# Nanobody variants against a Cupin 2 conserved barrel domain protein

Target sequence: MVKTIFDLVGRAAREGGETVLGLKDLDTHACYMLYGVLQPGEPPRLLKPGVGHEEIICVVAGSLELEHDGQKLVLQAGQAVHLVGEETWRASAPGPLEARYVAAGGHGQGGHGHGHHGHDDHDHHDH

Starting nanobody, numbered sequentially along the chain: EVQLVESGGGLVQPGRSLTLSCAASGFTISDYTSGWYRQAPGKQRELVAAINDEVIYYADSVKGRFTISRDNAKNSIYLQMNSLRPEDTALYYCALRGRTVSHDYGGTNFYWGQGTQVTVSS

Modelled complex:
Amino acid sequence: MVKTIFDLVGRAAREGGETVLGLKDLDTHACYMLYGVLQPGEPPRLLKPGVGHEEIICVVAGSLELEHDGQKLVLQAGQAVHLVGEETWRASAPGPLEARYVAAGGHGQGGHGHGHHGHDDHDHHDH
Amino acid sequence: EVQLVESGGGLVQPGRSLTLSCAASGFTISDYTSGWYRQAPGKQRELVAAINDEVIYYADSVKGRFTISRDNAKNSIYLQMNSLRPEDTALYYCALRGRTVSHDYGGTNFYWGQGTQVTVSS
């Protein structure tokens, strides 16, 4: 069986510093991956999983700062954070080196992904 | 449809100036991060300058010589290039970056035009 090897580093460079490996490349809704590079001082990127999705952001090299409503998280290489749904984080490279990150994610499990475990697909929570 | 059209490139001597322009159609550029990228022969495309409502960025190689600006009413993006050097020789691209939505499964949040050539030689 022959497997396709994707050059995400090269793709990100050609696509302005970030690329998404997803449905167009993989022909599946099950998972996706981003690869990104941010230069120190570059305008922040807005990252979010989106409705019904979750993702893990992991820093591969340098440091990545994530900001939400004035709260900041700084991730070093090898550190990761979990984002859910419409969470929107401003990503930047605090420096002095460029930040390299991957984000991997997919659909949340059944029903609603909020609060307590809602595994029941017919569940209407309000009531 | 989305379109970015660059202009203002050319052949100039070292030390001279050029102004690049980028006309955007099908966008409201104030919703994007606007940028200029360049690609020299045999090299990867690199970010030269970027601007949005919060931040202006310049690569170290162009700080103090290049100025990015935009005119939201004209939906246009500019790069003023002063004190040009032979190493600035490249194909220059205007670009827009929108919000990254991870579930976009290979959809694009980044757009660029065809480029305009800048050649700096004696």
């Amino acid at each position: 069986m022959v497997k396709t090897i994707f050059d995400l580093v090269g793709r990100a460079a050609r696509e302005g510093g970030e690329t998404v490996l997803g449905l167009k490349d993989l022909d599946t809704h099950a998972c996706y991956m981003l690869y990104g590079v941010l230069q120190p001082g570059e305008p922040p990127r807005l990252l979010k999983p989106g409705v019904g999705h979750e993702e893990i952001i992991c820093v591969v090299a340098g440091s990545l700062e994530l900001e939400h409503d004035g709260q900041k998280l700084v991730l070093q290489a090898g550190q990761a954070v979990h984002l859910v749904g419409e969470e929107t984080w401003r990503a930047s490279a605090p420096g002095p080196l460029e930040a390299r990150y991957v984000a991997a994610g997919g659909h949340g499990q059944g029903g609603h992904g909020h609060g307590h475990h809602g595994h029941d697909d017919h569940d209407h929570h309000d009531h | 449809e989305v379109q970015l059209v660059e202009s203002g490139g050319g052949l100039v001597q070292p030390g001279r100036s050029l102004t690049l322009s980028c006309a955007a159609s099908g966008f409201t550029i104030s919703d994007y991060t606007s940028g200029w990228y360049r690609q020299a022969p045999g090299k990867q495309r690199e970010l030269v300058a970027a601007i949005n409502d919060e931040v202006i960025y310049y690569a170290d190689s162009v700080k103090g010589r290049f100025t990015i600006s935009r005119d939201n009413a004209k939906n246009s993006i500019y790069l003023q290039m002063n004190s040009l050097r032979p190493e600035d020789t490249a194909l220059y691209y205007c670009a827009l970056r929108g919000r990254t939505v991870s579930h976009d499964y290979g959809g694009t949040n980044f757009y660029w035009g065809q480029g305009t050539q800048v050649t700096v030689s004696s």

All structures and outcomes here are computational predictions about the binding interface, not measurements.

## 1. E54D and Y105R

Q: Binder Glu54 forms a salt bridge with target Arg90, and binder Tyr105 rests against target Leu23 and His29. What do E54D and Y105R do?

A: Predicted affinity is essentially unchanged, so the starting design stays. Asp54 loses the bridge and Arg105 only grazes the target, suggesting that neither original contact is essential.

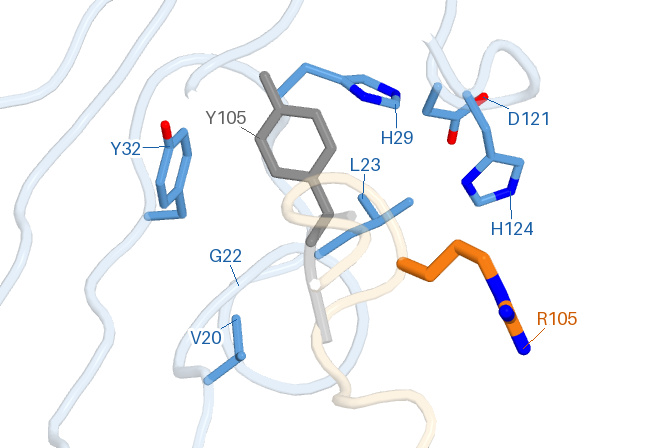
Y105R near target Leu23 and His29, with the old side chain gray, the new one orange and target residues blue. These views use one predicted model apiece and draw its polar contacts as dashes; a bond that most other predictions lack is treated as absent in the text.

## 2. T100S and F110R

Q: In the binder's CDR3 loop, Thr100 hydrogen-bonds to target Glu18, and Phe110 lies against target Glu15 and Gly16. How do T100S and F110R fare?

A: Predicted affinity decreases sharply, and both are dropped. No reliable bound structure emerges, though losing the aromatic packing may contribute.

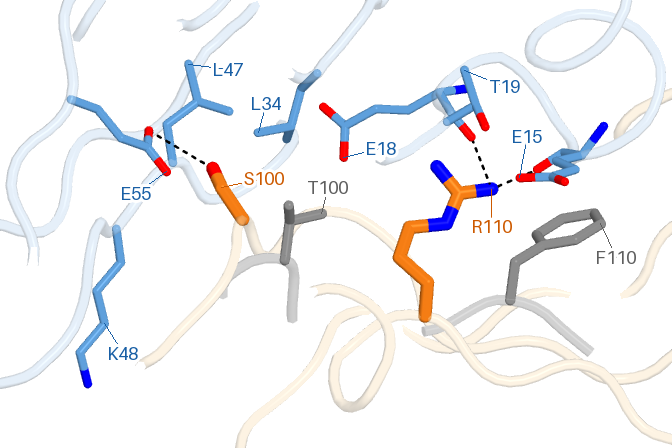
T100S and F110R with target Glu15, Glu18 and Leu47.

## 3. Y57T, T100N and S102R

Q: Binder Tyr57, in CDR2, covers target Gln39, Gly41, Glu42 and Pro43. Binder Thr100 and Ser102 meet target Glu18 and Tyr32, respectively. What follows from Y57T, T100N and S102R?

A: This much poorer predicted binder is set aside. Its placement is uncertain, but threonine may be too small to replace the tyrosine ring.

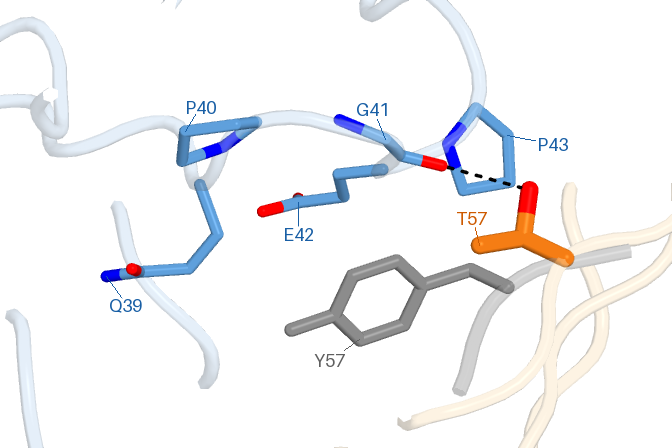
Y57T beside the target loop from Gln39 to Pro43.

## 4. R97L, R99N and Y105K

Q: Binder Arg97 hydrogen-bonds to the backbone of target Glu15 and Gly16. Binder Arg99 touches target Leu46, and binder Tyr105 touches target Leu23 and His29. What happens with R97L, R99N and Y105K?

A: The combination is computed to be unfavorable and is not kept. The new contacts are unclear, although leucine cannot supply arginine's side-chain hydrogen bonds.

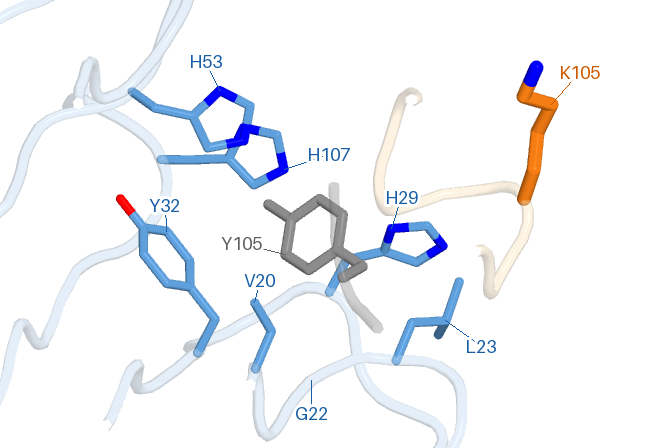
Y105K laid onto the earlier design's pose, near target Leu23 and His29.

## 5. R99P and G106Q

Q: Binder Arg99 touches target Leu46 near the likewise positive Lys48, while binder Gly106 skims target Val20 and Gly22 to Lys24. What do R99P and G106Q bring?

A: Predicted affinity increases, making this the best design so far. Pro99 keeps the Leu46 contact, Gln106 brushes target Lys24, and binder Thr100 gains a backbone hydrogen bond with target Lys48. Proline may relieve repulsion and stiffen the loop, but neither mutation is tested alone.

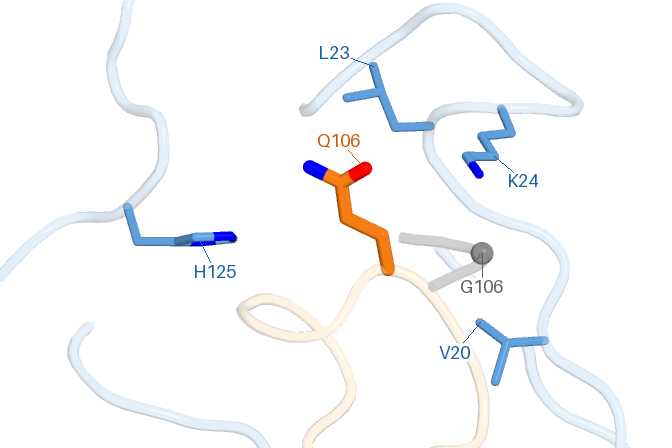
G106Q near target Val20, Leu23 and Lys24.

## 6. T100D and D104K

Q: Binder Thr100 touches target Leu47 and hydrogen-bonds to target Glu18 and the Leu46 and Lys48 backbone. Binder Asp104 has no stable partner. How do T100D and D104K compare?

A: Predicted affinity holds level, and neither is kept. Asp100 nearly loses contact, while Lys104 reaches target Tyr32 and the Lys48 backbone and forms a salt bridge with target Glu55. Gains and losses may cancel.

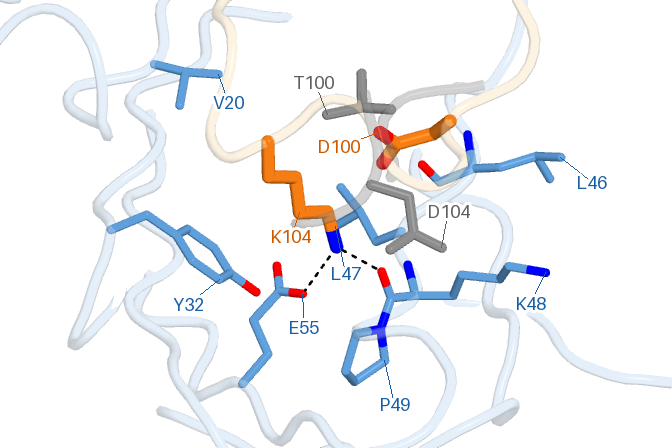
T100D and D104K with target Tyr32, Leu46, Lys48 and Glu55.

## 7. Y57S

Q: Binder Tyr57 lies across target Gln39 and Gly41 to Pro43. What does Y57S do alone?

A: It gives a predicted loss, so tyrosine stays. Serine only grazes target Gly41 and Pro43, suggesting that this loop needs a broad packing partner.

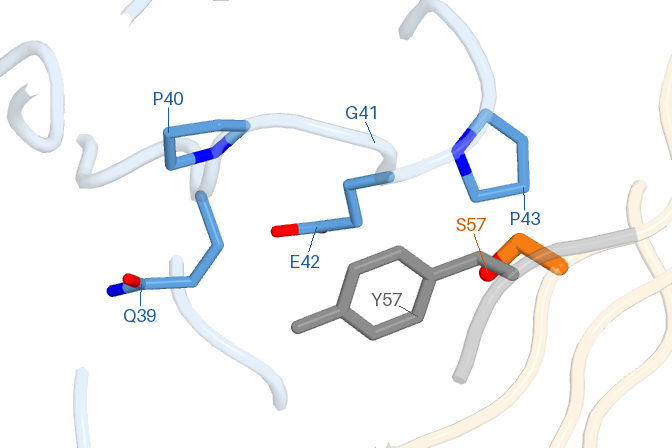
Y57S beside target Gln39, Gly41, Glu42 and Pro43.

## 8. R97Y

Q: Binder Arg97 hydrogen-bonds to the target's Gly16 backbone and leans on target Arg45 despite their like charges. What is the effect of R97Y?

A: The predicted loss is large, and arginine stays. The variant cannot be placed reliably. Arginine's reach and hydrogen bonding probably outweigh the nearby repulsion.

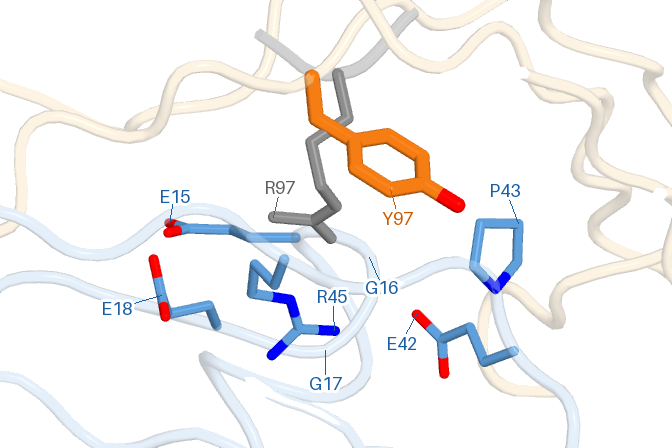
R97Y among target Glu15, Gly16, Glu18 and Arg45.

## 9. A50S, Y57E and S102D

Q: Binder Ala50 and Tyr57 meet the target's Pro43 loop. Binder Ser102 touches target Tyr32 and hydrogen-bonds with target Lys48 and Glu55. How do A50S, Y57E and S102D fare?

A: Predicted affinity decreases, and none is kept. The binder shifts, Ser50 and Asp102 lose steady contact, and Glu57 retains only target Pro43. The new acids may be repelled by target Glu42 and Glu55.

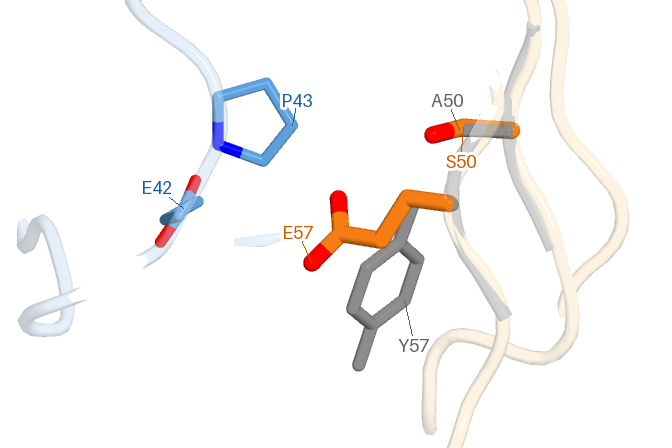
Y57E and A50S near target Glu42 and Pro43, with the old binder laid onto the new pose.

## 10. T33I, E54D and V101E

Q: Binder Thr33, in CDR1, touches target Pro43. Binder Glu54 pairs with target Arg90, and binder Val101 rests on target Lys48. What comes of T33I, E54D and V101E?

A: This better predicted binder becomes the best design so far. Glu101 adds a salt bridge with target Lys48, binder Ile33 and Asn52 touch target Pro43, and Asp54 again loses its bridge. The new charge pair plausibly helps, though its share cannot be separated.

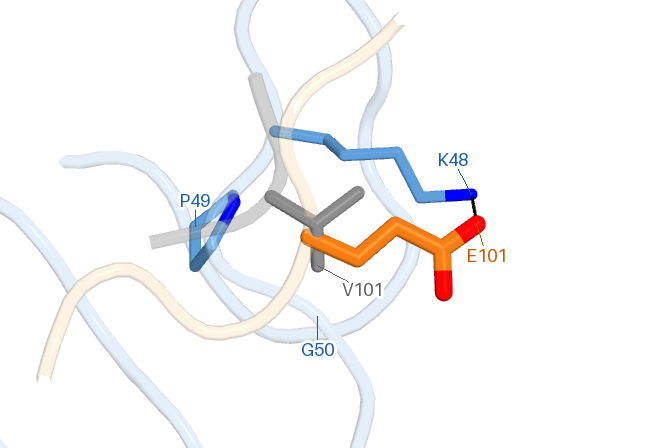
V101E beside target Lys48, Pro49 and Gly50.

## 11. Y57F

Q: Binder Tyr57 now covers target Gln39, Gly41 and Glu42. What does removing its hydroxyl with Y57F do?

A: The mutation is computed to be roughly neutral, and tyrosine stays. Phenylalanine keeps the same contacts, so the ring appears to matter more than the hydroxyl.

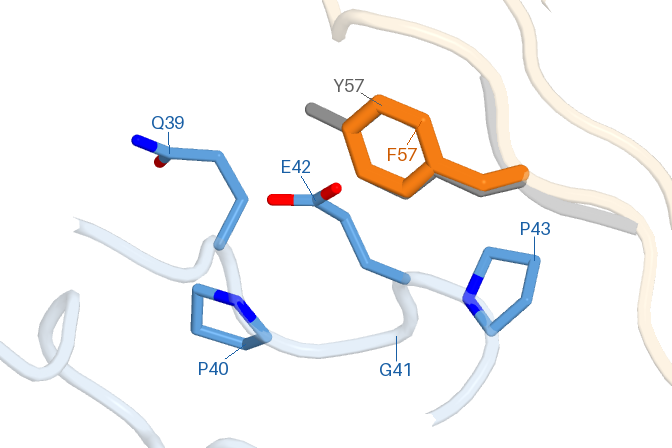
Y57F beside target Gln39, Gly41 and Glu42.

## 12. Y57Q, H103L and Y105V

Q: Binder Tyr57 covers that same loop, binder His103 grazes target Tyr32 and Pro49, and binder Tyr105 touches target Leu23. What follows from Y57Q, H103L and Y105V?

A: Predicted affinity decreases greatly, and the variant is dropped. Leu103 nestles against target Val20, Tyr32 and Leu34, but Gln57 retains only target Glu42 and Val105 makes little contact. The binder shifts and its framework residues Tyr37 and Leu47 lose interactions, losses that may outweigh the added packing.

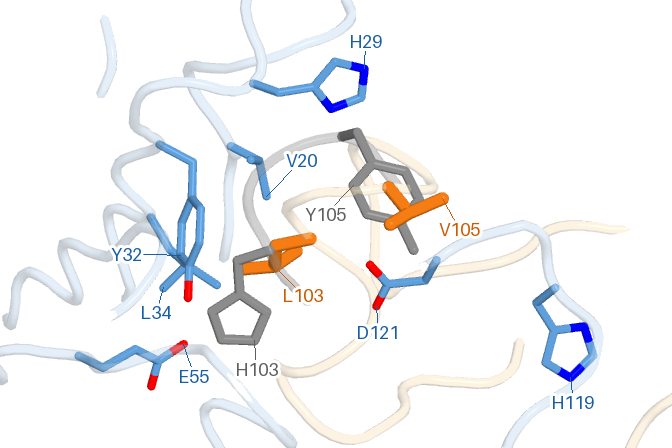
H103L and Y105V with target Val20, His29, Tyr32 and Leu34.

## 13. H103G

Q: Binder His103 makes only glancing contact with target Tyr32 and Pro49. What does H103G do?

A: A predicted gain makes this the best design so far. Gly103 forms a backbone hydrogen bond with target Pro49, and binder Ile33, Arg97 and Asp104 gain contacts with target Arg45, Glu15 and His53, respectively. Glycine's flexibility probably lets CDR3 settle closer.

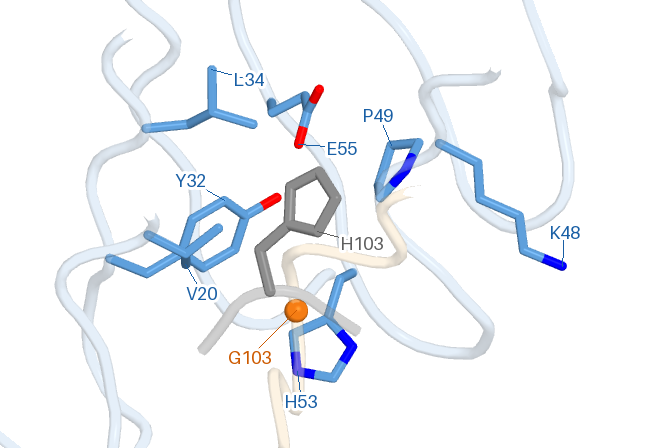
H103G near target Tyr32, Pro49 and His53.

## 14. N52I, P99L and Y105Q

Q: Binder Asn52, Pro99 and Tyr105 touch target Pro43, Leu46 and Val20, respectively. How do N52I, P99L and Y105Q compare?

A: The result is a poorer predicted binder and is not kept. Ile52 still meets target Pro43, Leu99 spans target Leu46 to Lys48, and Gln105 hydrogen-bonds to the target's Leu23 backbone. However, the contacts just gained by binder Ile33, Arg97 and Asp104 disappear, perhaps because CDR3 rearranges without proline.

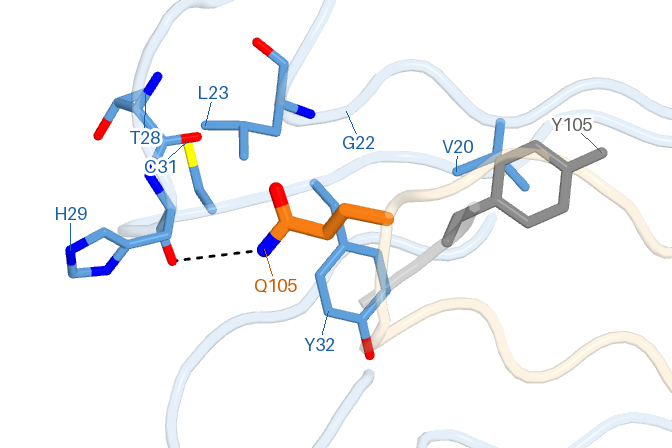
Y105Q near target Gly22, Leu23 and Tyr32.

## 15. A50W, I51F and D104H

Q: Binder Ala50 rests on target Pro43, which binder Ile51 only brushes, and binder Asp104 touches target His53. What happens with A50W, I51F and D104H?

A: The set is computed to be strongly unfavorable and is dropped. No dependable bound structure results, but bulky rings may crowd target Pro43.

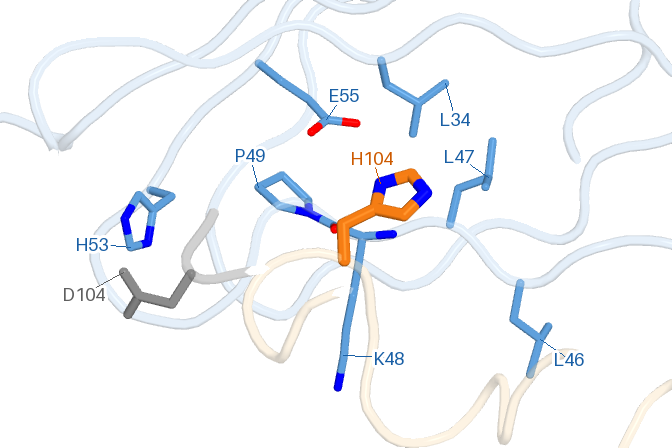
D104H laid onto the earlier design's pose, near target Lys48, His53 and Glu55.

## The overall best design

Variant 13 is a far better predicted binder than the start. It carries T33I, E54D, R99P, V101E, H103G and G106Q.

Final sequence: EVQLVESGGGLVQPGRSLTLSCAASGFTISDYISGWYRQAPGKQRELVAAINDDVIYYADSVKGRFTISRDNAKNSIYLQMNSLRPEDTALYYCALRGPTESGDYQGTNFYWGQGTQVTVSS

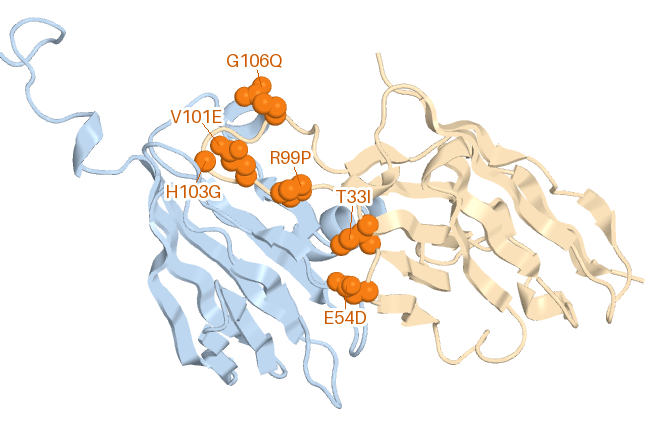
The final complex, with the target pale blue, the binder pale orange and side chains that differ from the start as orange spheres.

## What this target wants

Along target Leu46 to Pro49, the predictions favor a CDR3 that pairs backbone to backbone through binder Thr100, Ser102 and Gly103. Glycine at 103 helps on its own. Binder Pro99 and Glu101, supported only in combinations, remove a positive charge and add a negative one near target Lys48.

Around target Glu15 to Glu18, they favor keeping the long, positive binder Arg97, which bonds to the backbone and forms a salt bridge with Glu18 in the final model. The binder's aromatic Tyr37 and Phe110 rest against target Gly16.

At target Gln39 to Pro43, they favor an aromatic ring at binder position 57, with modestly sized binder Ile33, Ala50, Asn52 and Val55 around the proline.

The predictions argue against small or nonaromatic polar residues at binder position 57, tyrosine at 97 and, less certainly, bulky rings at 50 and 51. They also discourage adding local packing at the expense of contacts elsewhere.